Biochemist: How does the starting nanobody sit on its target, N-(5'-phosphoribosyl)anthranilate isomerase from Maritimibacter?

Target: MTHLIPPQSPDHWLSAAFTSNTATSGGVIKRRISDIDRIVGRDRFLGEVRARGFQAVENGDNLIVFCNAQPVRLAAPRAGVTAH

Starting nanobody: QVQLVESGGALVQPGGSLRLSCAASGFTGIIVNMRWYRQAPGKEREWVAGISFDSGYTSYEDSVEGRFTISRDDARNTVYLQMNSLKPEDTAVYYCAASIRDSEGSFNDYWGQGTQVTVSS

Backbone model:
Amino acid sequence: MTHLIPPQSPDHWLSAAFTSNTATSGGVIKRRISDIDRIVGRDRFLGEVRARGFQAVENGDNLIVFCNAQPVRLAAPRAGVTAH
Amino acid sequence: QVQLVESGGALVQPGGSLRLSCAASGFTGIIVNMRWYRQAPGKEREWVAGISFDSGYTSYEDSVEGRFTISRDDARNTVYLQMNSLKPEDTAVYYCAASIRDSEGSFNDYWGQGTQVTVSS
Repeated sequence: MTHLIPPQSPDHWLSAAFTSNTATSGGVIKRRISDIDRIVGRDRFLGEVRARGFQAVENGDNLIVFCNAQPVRLAAPRAGVTAH
Repeated sequence: QVQLVESGGALVQPGGSLRLSCAASGFTGIIVNMRWYRQAPGKEREWVAGISFDSGYTSYEDSVEGRFTISRDDARNTVYLQMNSLKPEDTAVYYCAASIRDSEGSFNDYWGQGTQVTVSS
């Protein structure tokens, strides 16, 4: 017997990301860019990040979202990069 | 051209209140979110409050929660920051920012010029 797992709705997937224990405690969440693009769209996802005062960075195939209002700085930038 | 225009900045006494406005104009498409930032002399610009036009979610930086309220007026493409119980440490230039998806599908951020808020005796 084959079960089809229904796709998550965009609204539910988005809500689950930002209501998770990690997100609500000010932690760091990681989501695949391909999942973001396919399920909600990148601009919608980043819009919710910005509205909450969070920052996100791209790292490989993922977005890393810092679910707090603290500044994010590169502590060990690559050679030749000017830090701000 | 897209413009965000802040207004309402003033000199007020501690414990006083102000309402800032930010009106968006000159765009096609839809506003996705609007935010308030502030920058005190010699400090980095910091996020203060934000509202998602998609979800309606509002959020605040810890030091202003309970004192500041962000709200919007859909009919005027305007967001407000009601600031109550103002303290000297709230003194800053307040900037409005918006993320807008234009009619061609491009997603861009825009910034206003800022409005000065001074809280002093």

Structural biologist: The structures and binding effects here are all predictions, not experimental findings. Numbering is sequential along each chain. The nanobody lies against a target helix, with CDR1 at the target's Gly47, CDR2 at its Arg44, Glu48, Ala51 and Arg52, and CDR3 at its Asp43 and Arg50. Framework Trp47 and Glu44 reach target loops. Each mutant is compared with the template, the best design so far.

Biochemist: How does R35E+S52I compare with the start?

Structural biologist: It probably underperforms by far. In the template, binder Ser52 hydrogen-bonds to target Glu48, and binder Arg35 rests against target Arg50 and Ala51. Glutamate might suit Arg50's charge, but isoleucine cannot keep the hydrogen bond, and no reliable pose emerges.

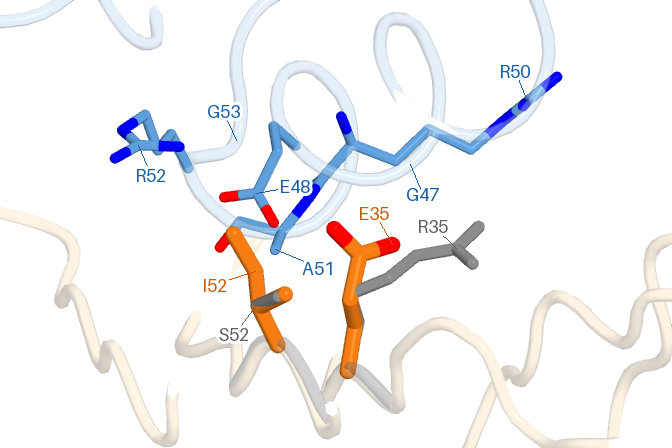
R35E+S52I is overlaid on the template pose near target Glu48 and Arg50, with old side chains gray, new ones orange and target residues blue. Dashes in these pictures mark polar contacts in a single prediction; the text goes by what most predictions agree on, which may be fewer bonds.

Biochemist: How does R35W+D109F affect the favourability of binding?

Structural biologist: It is predicted to fall steeply. CDR3 loses Asp109, which salt-bridges to target Arg50, and two bulky aromatics may crowd that arginine. The mutant cannot be placed confidently.

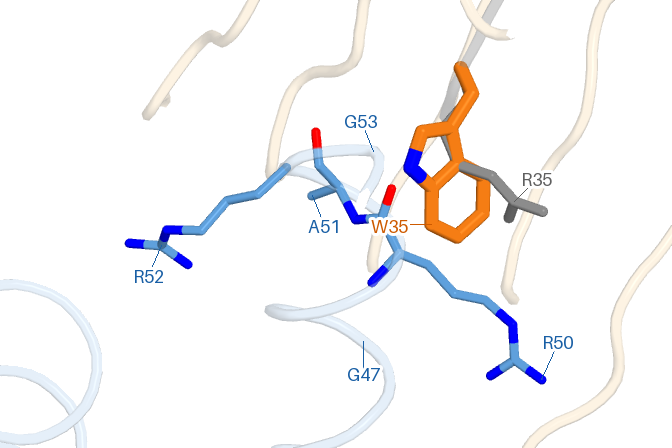
R35W is overlaid on the template pose near target Arg50 and Ala51.

Biochemist: What does G50Y+R101K do to the bound state?

Structural biologist: It likely destabilises it greatly, leaving the pose uncertain. Lysine keeps the charge that CDR3 Arg101 pairs with target Asp43. CDR2 Gly50 just grazes target Ala51, and there may be no room for tyrosine.

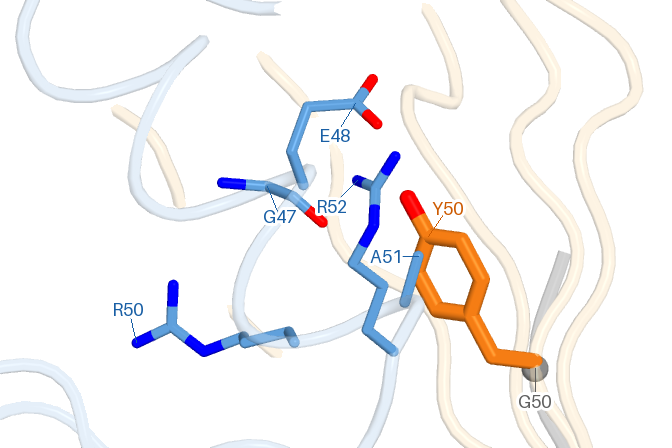
G50Y is overlaid on the template pose near target Ala51.

Biochemist: Would you expect R35W+D109L to destabilise the complex?

Structural biologist: Yes, probably severely. Leucine, like phenylalanine, offers target Arg50 no counter-charge, and again no convincing pose appears. Both mutants carry R35W, so the blame cannot be divided.

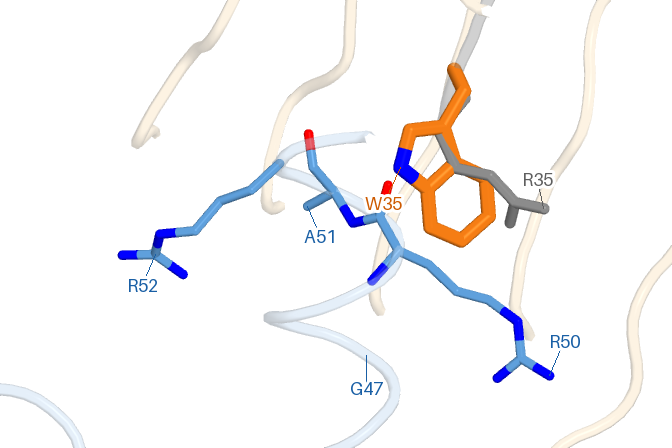
R35W is overlaid on the template pose beside target Gly47, Arg50 and Ala51.

Biochemist: Is I51L+S55T beneficial for engaging the target?

Structural biologist: Yes, it is predicted to help, and becomes the template. CDR2 Thr55 keeps serine's hydrogen bond to target Glu48 and adds packing there, plausibly through its methyl group. Binder position 51 still only brushes target Ala51, while binder Trp47 leaves target Ala69. Neither mutation is tested alone.

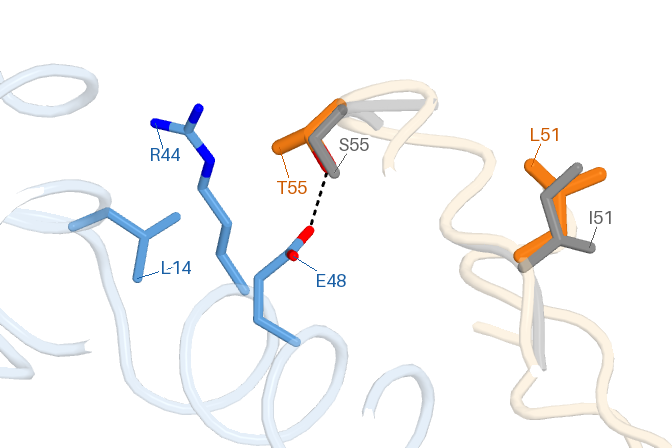
I51L+S55T is shown with target Leu14, Arg44 and Glu48.

Biochemist: Does Y57D+D109H leave affinity intact?

Structural biologist: No, predicted affinity plummets, with no dependable pose. CDR2 loses the ring lying against target Arg52, and mostly neutral histidine is probably a poor partner for target Arg50.

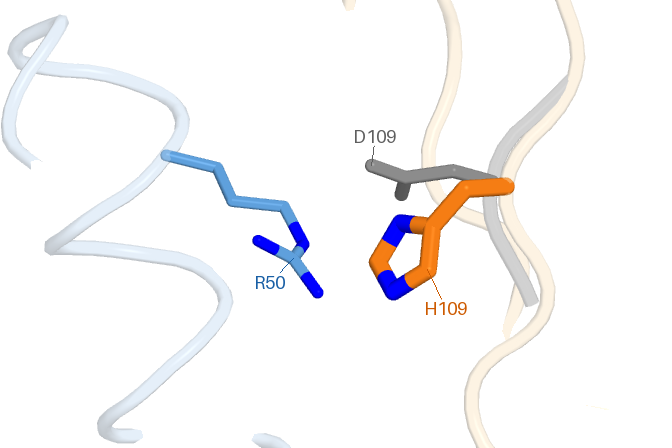
D109H is overlaid on the template pose beside target Arg50.

Biochemist: How does T55R+R101N compare with the template?

Structural biologist: It probably does far worse. Arginine could pair with target Glu48 but may be too long for threonine's place, and asparagine cannot salt-bridge to target Asp43. The pose is too uncertain to tell which matters.

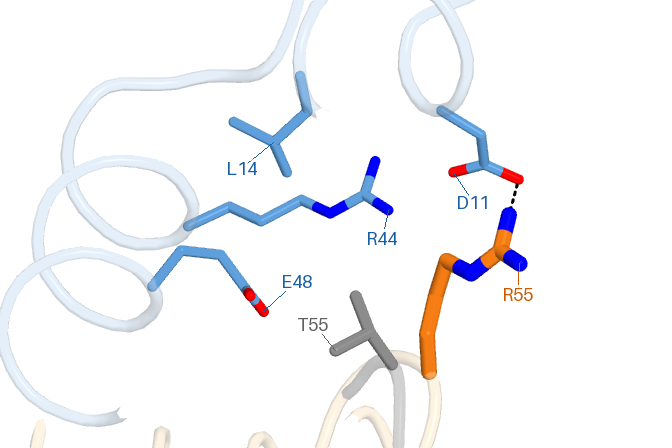
T55R is shown with target Asp11, Leu14, Arg44 and Glu48.

Biochemist: Does D54Y+D109W make binding more or less favourable?

Structural biologist: Much less, by prediction. Binder Asp54 and Asp109 salt-bridge to target Arg44 and Arg50 respectively. Aromatics remove both charges, which may explain why no clear pose results.

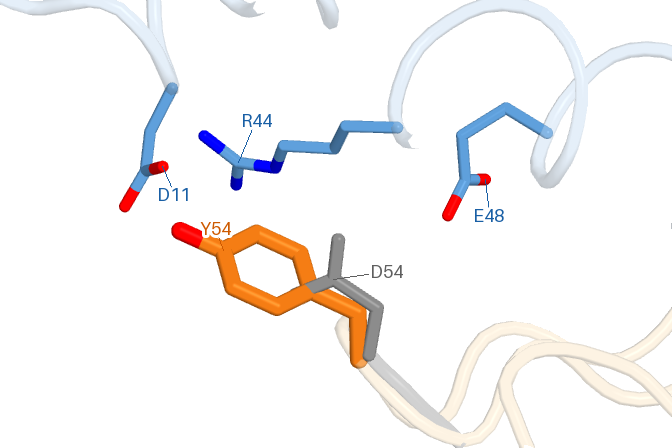
D54Y is overlaid on the template pose near target Arg44 and Glu48.

Biochemist: How would you characterise the bound state with D54Q+Y57D?

Structural biologist: As strongly destabilised in the prediction, with its geometry unresolved. The binder gives up the charge facing target Arg44 and the ring against target Arg52, and the new aspartate apparently cannot compensate.

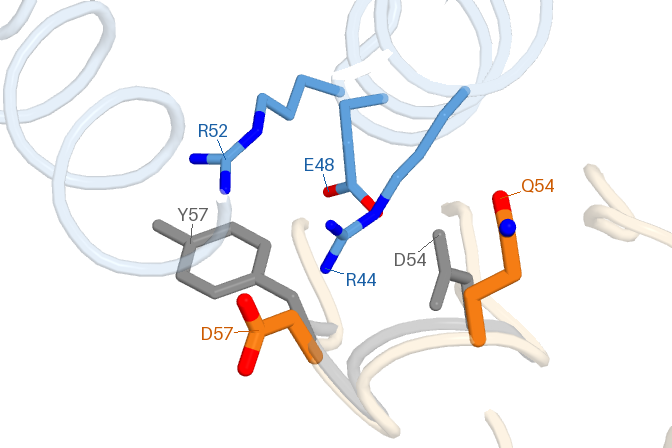
D54Q+Y57D is overlaid on the template pose near target Arg44, Glu48 and Arg52.

Biochemist: Would S52L+Y57S destabilise the complex?

Structural biologist: Yes, likely by a lot. Leucine lacks the hydroxyl that bonds to target Glu48, and serine seems too small to cover target Arg52. No trustworthy pose remains.

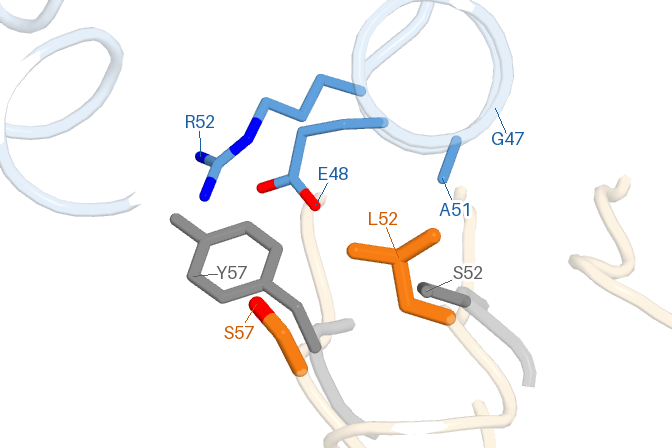
S52L+Y57S is shown with target Glu48 and Arg52.

Biochemist: Can D54G+S59F be regarded as beneficial?

Structural biologist: No, it is predicted to be detrimental. Glycine loses the salt bridge to target Arg44. Binder Phe59 lies against target Ala51 and Arg52 but forfeits serine's hydrogen bond to the Ala51 backbone. Binder Thr55 and Tyr57 also lose their contacts, suggesting that CDR2 shifts.

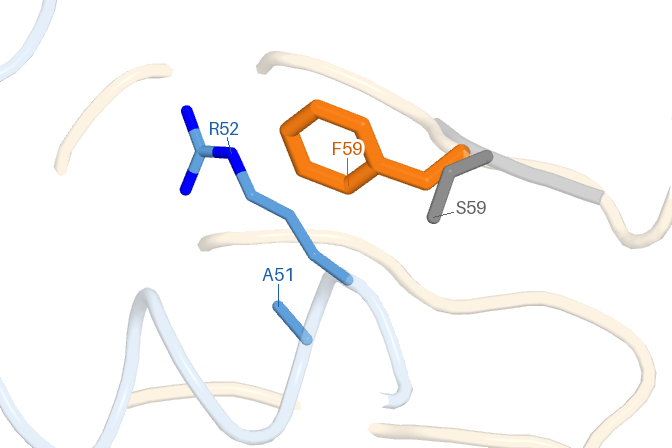
S59F is shown with target Ala51 and Arg52.

Biochemist: Is affinity preserved with D54L+R101A?

Structural biologist: No, modelled affinity drops. Leucine still touches target Arg44, without a salt bridge, and alanine loses target Asp43. Binder Trp47 regains target Ala69, apparently too little to offset two lost charge pairs.

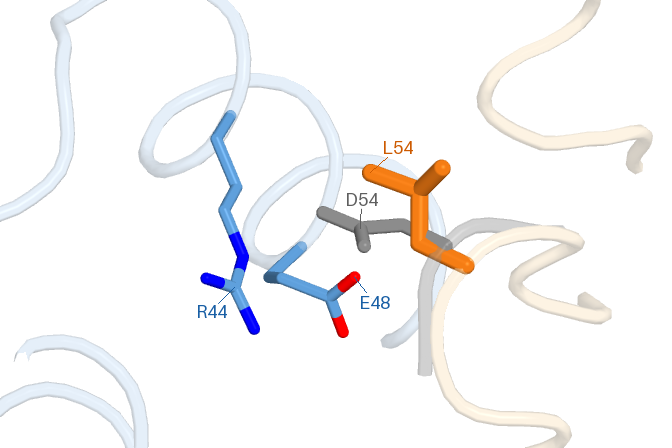
D54L is shown with target Arg44 and Glu48.

Biochemist: How does V32N+L51I fare against the template?

Structural biologist: It probably outperforms it, and becomes the new template, keeping Thr55. CDR1 position 32 only skims target Gly47 before and after, as binder position 51 does target Ala51. Binder Trp47 recovers target Ala69, but the contacts at the mutated positions do not explain the gain.

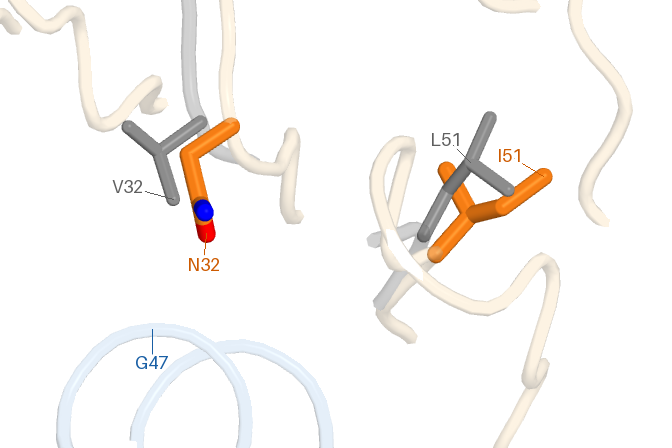
V32N+L51I is shown with target Gly47.

Biochemist: How does S52D+T55S affect the thermodynamics of binding?

Structural biologist: Computed favourability falls sharply. The pose changes: binder Asp52 salt-bridges to target Arg50, and both positions lose their hydrogen bonds to target Glu48. Since Ser55 makes that bond in the starting nanobody, repulsion between the new aspartate and Glu48 seems the likelier cause.

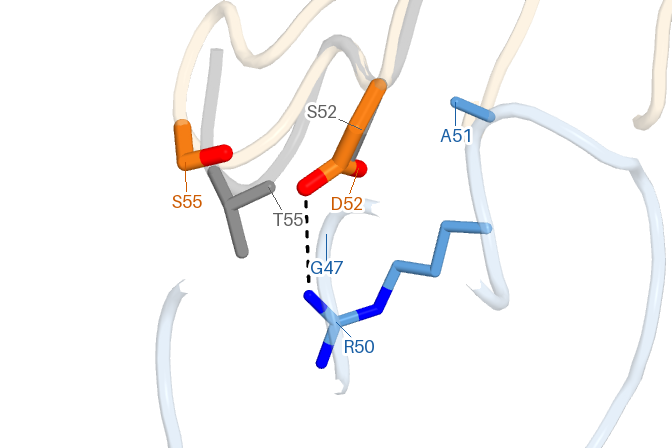
S52D+T55S is shown with the template overlaid on the new pose, near target Gly47, Arg50 and Ala51.

Biochemist: What is the impact of N32T+N33S on the bound state?

Structural biologist: It is likely much less stable. Binder Ser33 still touches target Ala51 but loses asparagine's hydrogen bond to the target's Gly47 backbone, perhaps for lack of reach. Binder Thr32 stays peripheral, while CDR3 Phe107 gains contact with target Leu46.

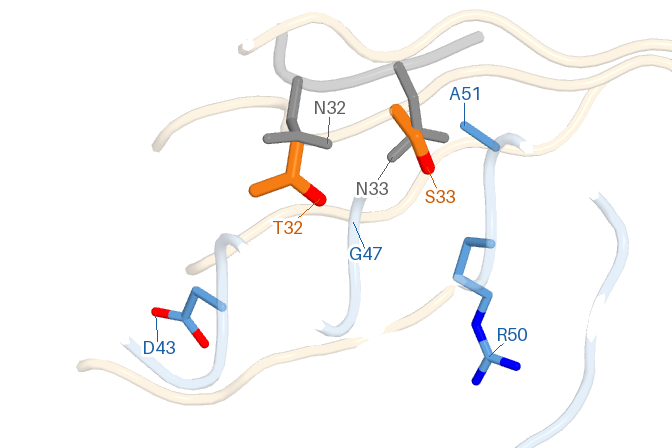
N32T+N33S is shown with target Asp43, Gly47 and Ala51.

Biochemist: Do you expect S52G+F107N to destabilise the complex?

Structural biologist: Yes, probably greatly, and no pose is credible. Glycine removes the hydroxyl facing target Glu48, and asparagine presumably cannot replace a ring spread across target Asp43, Gly47 and Arg50.

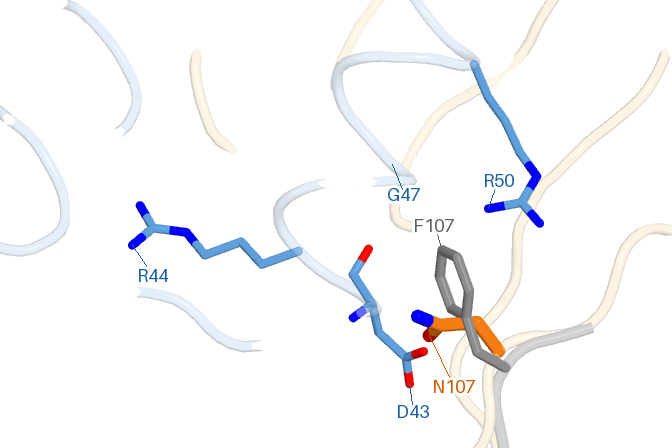
F107N is overlaid on the template pose near target Asp43, Gly47 and Arg50.

Biochemist: Does S59L+D109N benefit engagement?

Structural biologist: No, it is predicted to be very detrimental. Leucine trades the hydrogen bond to the target's Ala51 backbone for packing against its Arg52 and Phe54. Asparagine hydrogen-bonds to target Arg50 without the salt bridge, and binder Trp47 loses target Ala69. The new contacts seem poor substitutes.

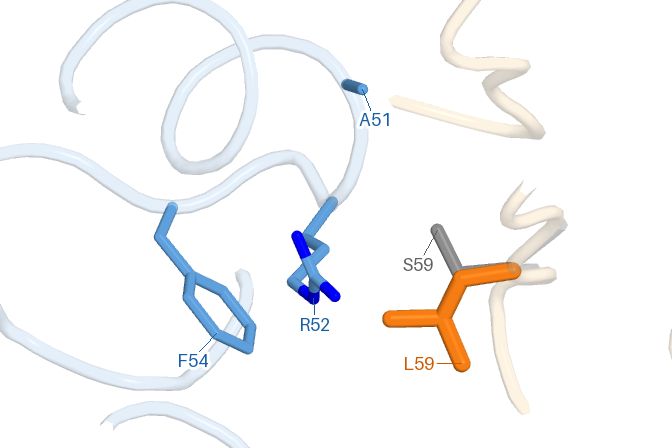
S59L is shown with target Ala51, Arg52 and Phe54.

Biochemist: Which design comes out best?

Structural biologist: The one carrying V32N+S55T, with Ile51 restored. It is predicted to bind far better than the start, with moderate confidence in its interface.

Final nanobody: QVQLVESGGALVQPGGSLRLSCAASGFTGIINNMRWYRQAPGKEREWVAGISFDTGYTSYEDSVEGRFTISRDDARNTVYLQMNSLKPEDTAVYYCAASIRDSEGSFNDYWGQGTQVTVSS

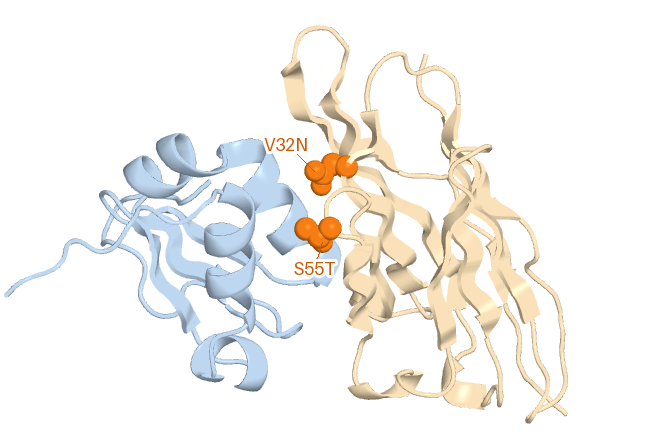
The final complex has the target pale blue, the binder pale orange, and the V32N+S55T side chains as orange spheres.

Biochemist: What does this target want from a binder?

Structural biologist: The predictions favour closely fitted polar partners along its helix. Binder Ser52 and Thr55 offer small hydroxyl side chains to target Glu48, binder Asp54 and Asp109 pair with target Arg44 and Arg50, and binder Asn33 and Ser59 hydrogen-bond to the backbone. The binder's aromatic Trp47, Tyr57 and Phe107 supply packing, and its Glu44 pairs with target Arg73. Binder Arg101's salt bridge is absent from the final model, so it looks less central.

On the binder, they disfavour removing either aspartate, putting charge or hydrophobic bulk at position 52, adding large aromatics at 35 or 50, and trading hydrogen bonds for packing. Because the mutations come in pairs, each single-position preference remains an inference.